# Substitutions in an antibody Fv modelled against a bacterial RidA family protein

The target is a bacterial RidA family protein: MRVQFGDTVLLLISGTASVGPNGESLHPGDLRRQARRTFDNIKALLHSEAADWHDVVRTTVYLADMRDYDAFNEVRNAFYREETLIPFPASTCVEARLCRPDLLVEIEAMAVIPANRRA

The starting Fv, with heavy (HC) and light (LC) chains each numbered sequentially, is: VH: EVQLVESGAEVKKPGASVKVSCKASGYRFTVDDIHWVRQAPGQRLEWMGWIKPLYDIPKYSQKFQDRVTITRDTSASTAYMELSSLRSEDTAIYYCARMGASVDPSTGYPSDFDKDYWGQGTLVTVSS VL: QSALTQPASVSGSPGQSITISCTGTSSDAGGLDFLSWFQQHPGKAPKLMLYDLDERASGVSSRFSGSKSGNTASLTISGLQAEDEADYYCSSYASFSPGVFGGGTKLTVL

Backbone model:
Amino acid sequence: MRVQFGDTVLLLISGTASVGPNGESLHPGDLRRQARRTFDNIKALLHSEAADWHDVVRTTVYLADMRDYDAFNEVRNAFYREETLIPFPASTCVEARLCRPDLLVEIEAMAVIPANRRA
Amino acid sequence: EVQLVESGAEVKKPGASVKVSCKASGYRFTVDDIHWVRQAPGQRLEWMGWIKPLYDIPKYSQKFQDRVTITRDTSASTAYMELSSLRSEDTAIYYCARMGASVDPSTGYPSDFDKDYWGQGTLVTVSS
Amino acid sequence: QSALTQPASVSGSPGQSITISCTGTSSDAGGLDFLSWFQQHPGKAPKLMLYDLDERASGVSSRFSGSKSGNTASLTISGLQAEDEADYYCSSYASFSPGVFGGGTKLTVL
């Protein structure tokens, strides 16, 4: 979702999870691989809008089980370092029942880009 | 029909610099990161670095960070790798590669994580 | 500074199974969950065979499989064929250098 305010565009990335090309759940039961796939899926969605993780200003993380937070955070920090993000996006992480029982993590993101950037 | 076409082979003397180009076609150049990987004769693959073309943000291997510069020209859909202070051990084939995913605009789901595209390789020979 | 250690060579006979190992440091054990494997024939660019530890790339035979135990990832090739003779590289995003490659393993089919 693109929302334009003058020379600035707000990108609203819907809740994204560990899903494959046909929307199938991937890596059921494996929080670490699901988290990485979710970050990679968001990267691809950002790229489709001429954006990257460097434009992301906030994420909201939904975990099915908060006992997975340390494993999730380890994967998140590794991904952010690989992407050379400075600074990291602001984040809130909460526990929630997700829409599919085999999904362990879902992330929504907000990015800010200049309006003259071509998709 | 994603295609990466590299510049031609080069012969250089020690102490010189070389700049290899990698022209992309068949996709939007700013979509995925471009990696540079080299391979000396009979040796292992060595990752040299990558660039995020949208931002002109490179990242370099520690081994090469003092001698390598990775850049791009988005109007030409071309990435560049420049290696300075060449030594004979820099004789190698230099590859560019695209490793990433795209989004199917009809479904909105990311795909093609399982596809990699490589340039044909550029032989750089460093000899006196 | 990730370091990925592979045996220099392995060999097998047609029809057999072989395993190629890729060992990281103990501090990077979790990063092996995202390991990729590349195949390279002489004079050719590398080709992605597996990604995310055990996901086969498009068009790759089910004879190729990936796994890990502790700090060691493994590529297993079953039903070995002559065209499998190549160099194999693991690669991980587990640390500071995306696309870091192991030292490579020459597979010889006898």

All structures and binding changes here are computed predictions, not laboratory measurements.

## CDR-H2 and the neighbouring loops

The first mutant combines HC K52N and Y55N. In CDR-H2, Lys52 forms salt bridges with target Asp52 and Glu83, while Tyr55 hydrogen-bonds to target Asp52, Asp55 and Arg117. Against the parent sequence, the pair likely loses on predicted binding. HC Asn52 only hydrogen-bonds to target Asp52, and HC Asn55 grazes target His54, suggesting that short, neutral amides serve this acidic patch poorly.

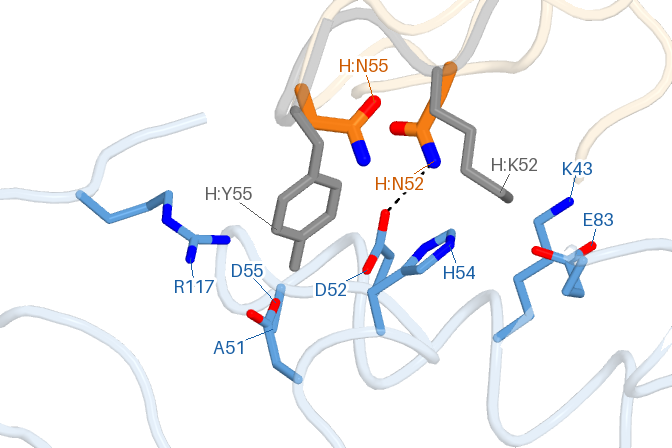
HC Y55N and K52N near target Asp52, His54, Asp55 and Glu83, with old side chains gray, new ones orange and target residues blue. The close-ups each come from a single predicted structure, whose polar contacts are dashed; some don't hold up in repeat predictions, and the text doesn't count them.

HC P110L comes with LC F34Y and D54K. HC Pro110 rests on target Asn41, Ala44 and Leu45, LC Phe34 lies against target Arg32, Arg33, Arg36 and Val75, and LC Asp54 pairs with target Arg33. The combination seems to hurt modelled binding badly. Each site loses contacts, and LC Lys54 keeps none, plausibly because the arginine repels it.

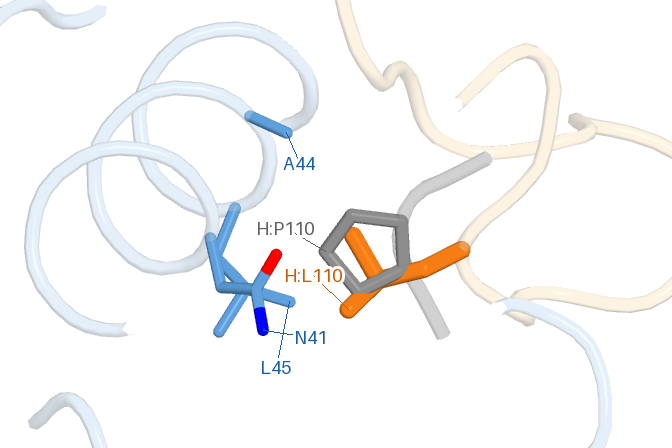
HC P110L beside target Asn41, Ala44 and Leu45.

HC D33R and K52R alter CDR-H1 Asp33, which pairs with target Lys43, and the lysine bridging target Asp52 and Glu83. Prediction places this mutant far below the parent sequence. HC Arg52 keeps both bridges and HC Arg33 reaches target Glu83, but the latter now confronts Lys43 with a like charge, a probable cost.

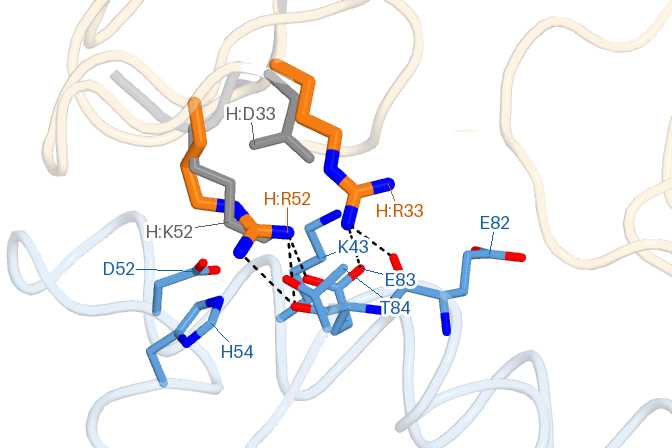
HC K52R and D33R near target Lys43, Asp52 and Glu83.

HC F113Y adds a hydroxyl to a CDR-H3 ring lying on target Arg37, Asp40 and Asn41. Swapped into the parent sequence, it leaves predicted binding about the same and is not retained. The tyrosine preserves the packing and hydrogen-bonds to target Asp40 and Asn41, perhaps only repaying the cost of stripping water from the hydroxyl.

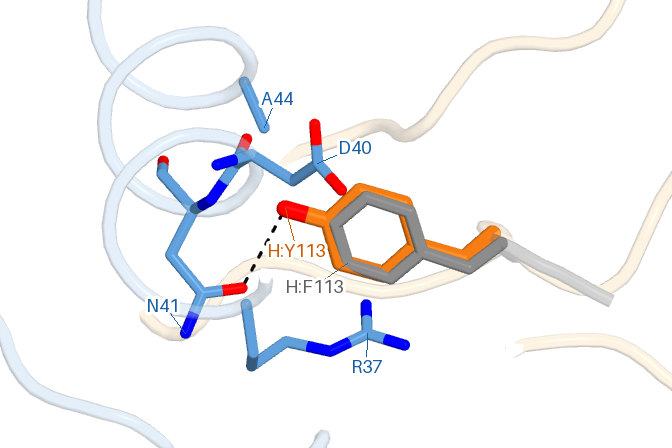
HC F113Y against target Arg37, Asp40 and Asn41.

HC V103S and LC F34S replace a valine touching target Leu45 and Ser48 and the ring among the target's arginines. The model suggests that they greatly loosen binding. No reliable pose emerges, so new contacts cannot be described, although removing two nonpolar supports together could explain the loss.

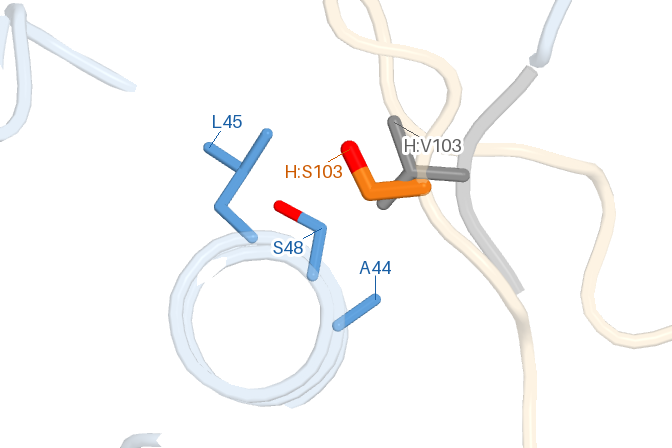
HC V103S near target Ala44, Leu45 and Ser48.

## The rim and the target's Glu82–Thr84 stretch

HC T30R in CDR-H1 and P58A in CDR-H2 change residues with no stable target contact. Against the parent sequence, the pair likely wins on predicted binding, and both are carried forward. HC Arg30 reaches target Ala119 and HC Trp50 gains target Thr84, while HC Ala58 touches nothing. Longer reach or a more relaxed loop could be responsible.

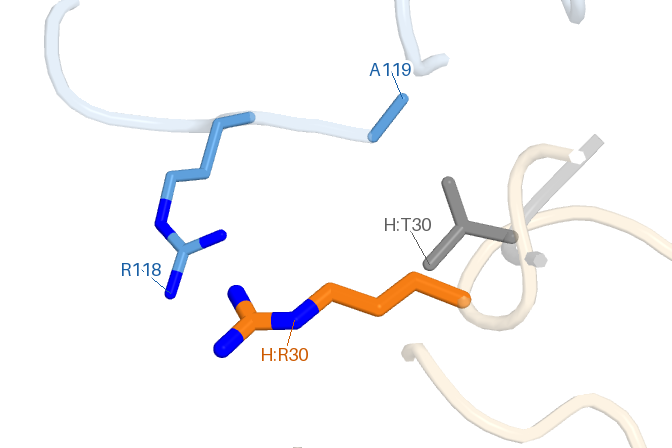
HC T30R near target Arg118 and Ala119.

HC G100P replaces a CDR-H3 glycine that makes no lasting contact. It seems to hurt modelled binding. The proline also stays off the target, but HC Pro110 leaves target Leu45 and HC Ser111 leaves target Pro21, suggesting that the restricted backbone displaces the loop.

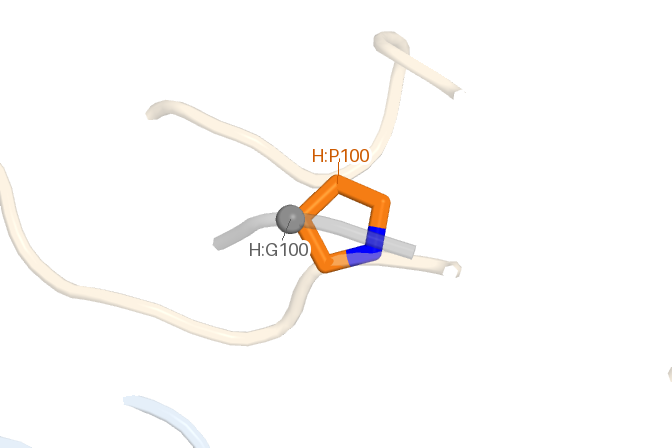
HC G100P, with no target residue close enough to be drawn.

HC W50Y changes the CDR-H2 ring resting on target Glu83 and Thr84. Prediction places it above the parent sequence, and it is kept. The tyrosine hydrogen-bonds to target Thr84 and the Glu82 backbone, so this polar stretch apparently favors a well-placed hydroxyl over a larger ring.

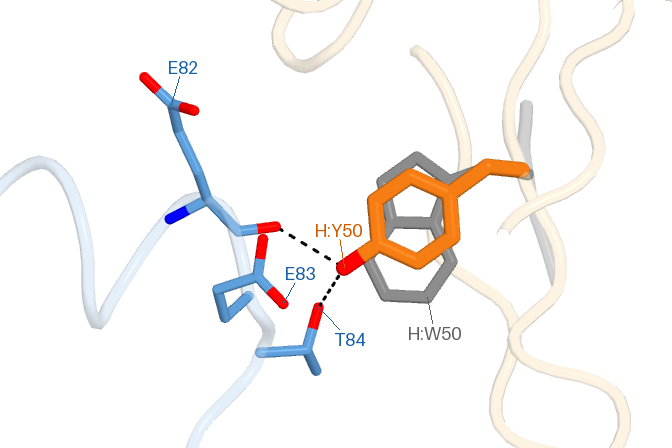
HC W50Y beside target Glu82, Glu83 and Thr84.

HC D32S and LC P98L alter an aspartate that skims target His47 and a CDR-L3 proline touching target Glu82. Swapped into the parent sequence, they impair predicted binding. The serine loses the histidine and the leucine keeps the glutamate, small differences that do not clearly explain the result.

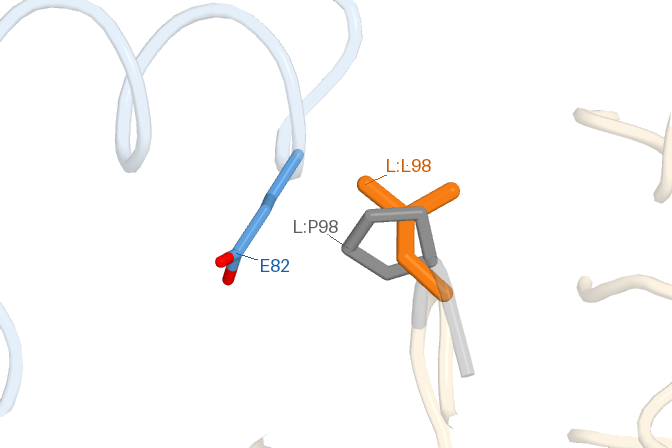
LC P98L beside target Glu82.

## Target Lys43 and the surrounding surface

HC D33F replaces the partner of target Lys43, an aspartate that also sits near the like charges of target Asp52 and Glu83. The model suggests that it greatly loosens binding. The ring packs against Lys43 and Glu83 but neutralizes neither, implying that the salt bridge outweighs any repulsion the aspartate suffers.

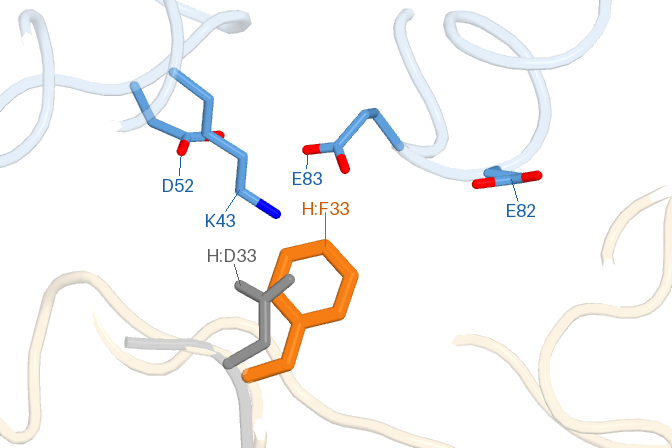
HC D33F among target Lys43, Asp52 and Glu83.

HC L54E and P110S come with LC P98R. The old residues touch target Arg117, the Asn41–Leu45 helix face and Glu82, respectively. Against the parent sequence, the trio likely loses heavily on predicted binding. HC Glu54 gains a salt bridge to Arg117, but HC Ser110 keeps only Asn41, now hydrogen-bonded, and LC Arg98 has no stable contact. The new polar bonds apparently fail to offset the lost packing.

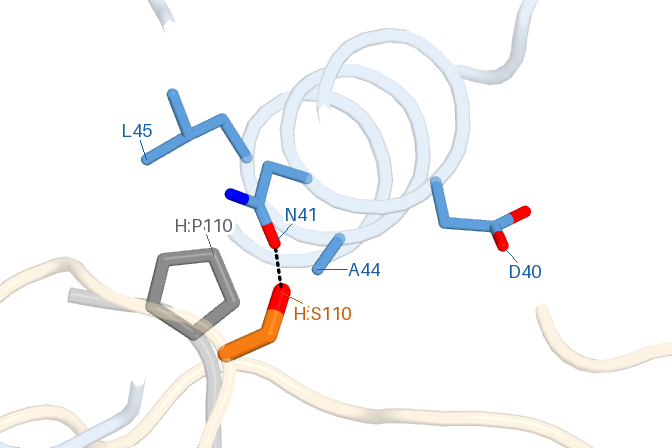
HC P110S near target Asn41, Ala44 and Leu45.

HC Y50T, LC L53W and LC D54W replace the tyrosine bonded to target Glu82 and Thr84 and two CDR-L2 residues contacting target Arg33. They seem to hurt modelled binding severely. The threonine makes no steady contact, LC Trp53 only brushes Arg33, and LC Trp54 trades a salt bridge for packing. Any of these losses could contribute.

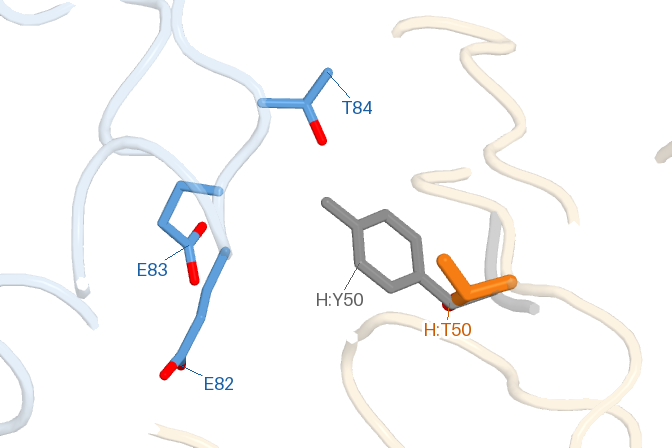
HC Y50T near target Glu82, Glu83 and Thr84.

HC P110G and LC L53V shrink the residues lying on the target's Ala44 helix face and Arg33, respectively. Prediction places the mutant far below the parent sequence. Both replacements scarcely reach the target, and HC Val103 loses target Leu45. Besides removing surface, glycine may leave CDR-H3 too flexible.

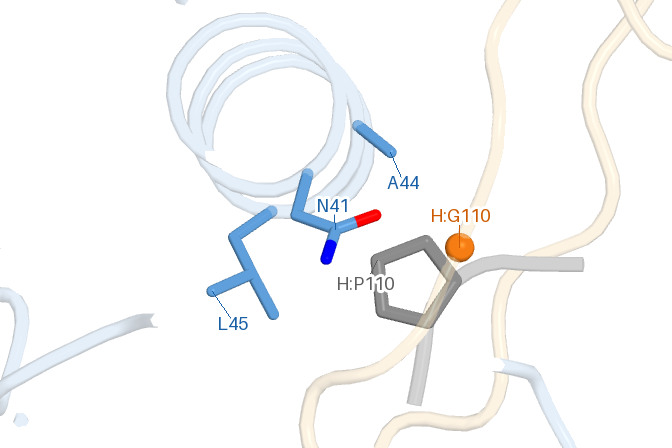
HC P110G near target Asn41, Ala44 and Leu45.

## CDR-H3 and the loops on either side

HC M99G, D104N and F113Y all fall in CDR-H3. Met99 and Asp104 have no steady contacts, while Phe113 covers target Arg37, Asp40, Asn41 and Ala44. Swapped into the parent sequence, they boost predicted binding, and all are carried forward. HC Tyr113 hydrogen-bonds to target Asn41 and the HC Ala101 backbone to target His47, while HC Gly99 and Asn104 stay off the target. Since F113Y alone was neutral in an earlier background, the others may help by reshaping the loop.

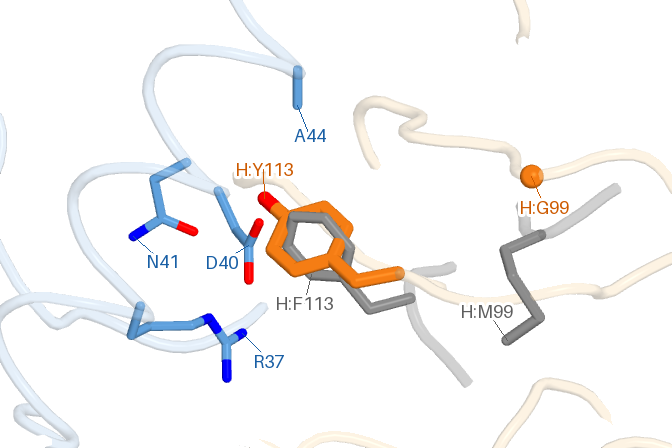
HC F113Y and M99G, shown with target Arg37, Asp40, Asn41 and Ala44.

HC R28Y, D32Q and V103L change residues that respectively touch target Ala119, hydrogen-bond to target His47 and pack on target Ala44 and Ser48. The model suggests that they greatly loosen binding. Their own contacts largely persist and explain little, although bonds disappear elsewhere, including that from LC Asp52 to target Arg33.

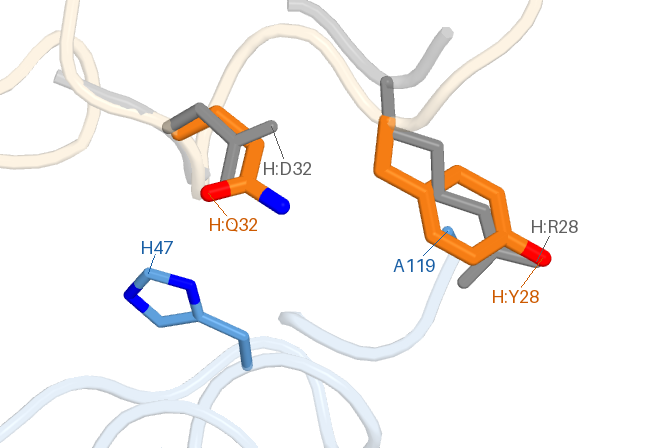
HC R28Y and D32Q near target Ala119 and His47.

HC D33Y and LC F96Q replace the partner of target Lys43 and a CDR-L3 ring resting on target Arg81. Against the parent sequence, they likely lose by a wide margin on predicted binding. The tyrosine hydrogen-bonds to target Asp52 and Glu83, and the glutamine makes no stable contact. As with arginine and phenylalanine at HC position 33, the bridge to Lys43 is gone, which probably matters.

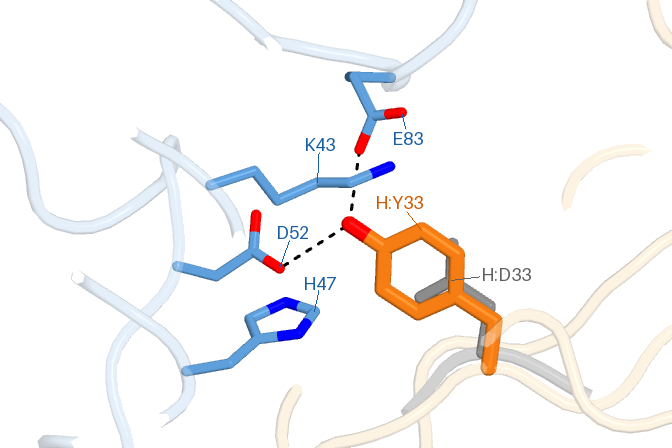
HC D33Y among target Lys43, His47, Asp52 and Glu83.

HC Y50W and Y113F revert the tyrosines bonded to the target's Glu82–Thr84 stretch and Asn41, while LC E55M replaces a glutamate paired with target Arg37. Together they seem to hurt modelled binding greatly. The rings lose their hydrogen bonds, and the methionine exchanges the salt bridge for packing on target Pro21 and Leu26. The earlier result for W50Y suggests that its reversal contributes.

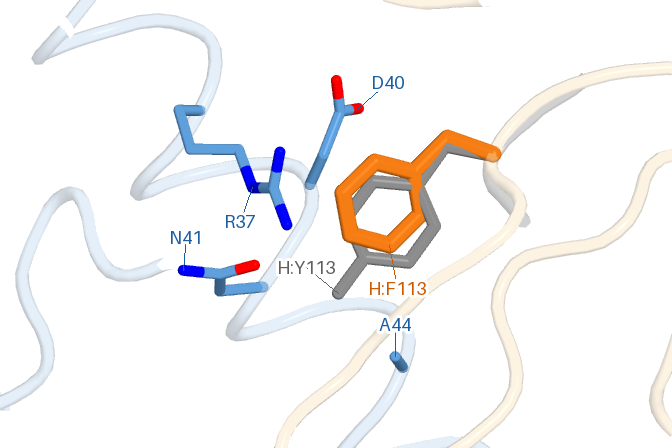
HC Y113F against target Arg37, Asp40, Asn41 and Ala44.

## What the target asks of a binder

The best design carries HC T30R, W50Y, P58A, M99G, D104N and F113Y, and is predicted to bind far better than the start, with a confidently modelled interface.

Its sequence is: VH: EVQLVESGAEVKKPGASVKVSCKASGYRFRVDDIHWVRQAPGQRLEWMGYIKPLYDIAKYSQKFQDRVTITRDTSASTAYMELSSLRSEDTAIYYCARGGASVNPSTGYPSDYDKDYWGQGTLVTVSS VL: QSALTQPASVSGSPGQSITISCTGTSSDAGGLDFLSWFQQHPGKAPKLMLYDLDERASGVSSRFSGSKSGNTASLTISGLQAEDEADYYCSSYASFSPGVFGGGTKLTVL

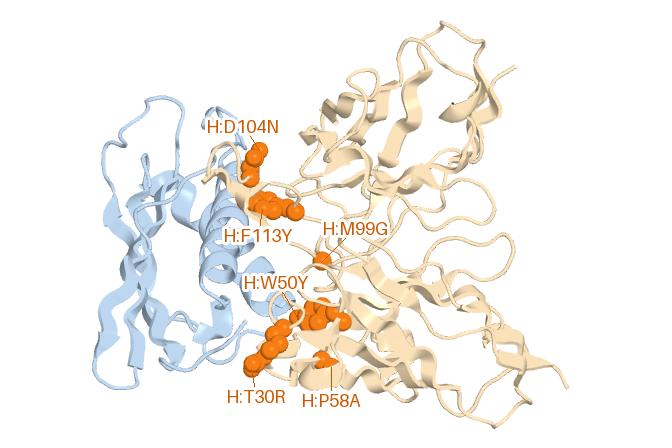
The final complex, with the target pale blue, the binder pale orange and side chains that differ from the start as orange spheres.

The predictions favor a binder that matches the target's charges locally. The clearest preferences, each supported by a single substitution, are HC Asp33 facing target Lys43 and HC Tyr50 offering a hydroxyl to the target's Glu82–Thr84 stretch. Combined mutants suggest keeping HC Lys52 and Tyr55 at the acidic patch around target Asp52, and acidic CDR-L2 residues near target Arg33 and Arg37.

The target helix from Arg37 to Ser48 appears to suit compact nonpolar residues at HC Val103 and Pro110 and an aromatic ring at HC position 113. LC Phe34 and Leu53 supply packing against the target's arginines, though neither is tested alone.

The predictions disfavor proline at HC position 100, positive charges facing the target's basic residues, and shrinking side chains that already pack well. They also argue against giving up an established salt bridge for an aromatic ring, even one that adds hydrogen bonds.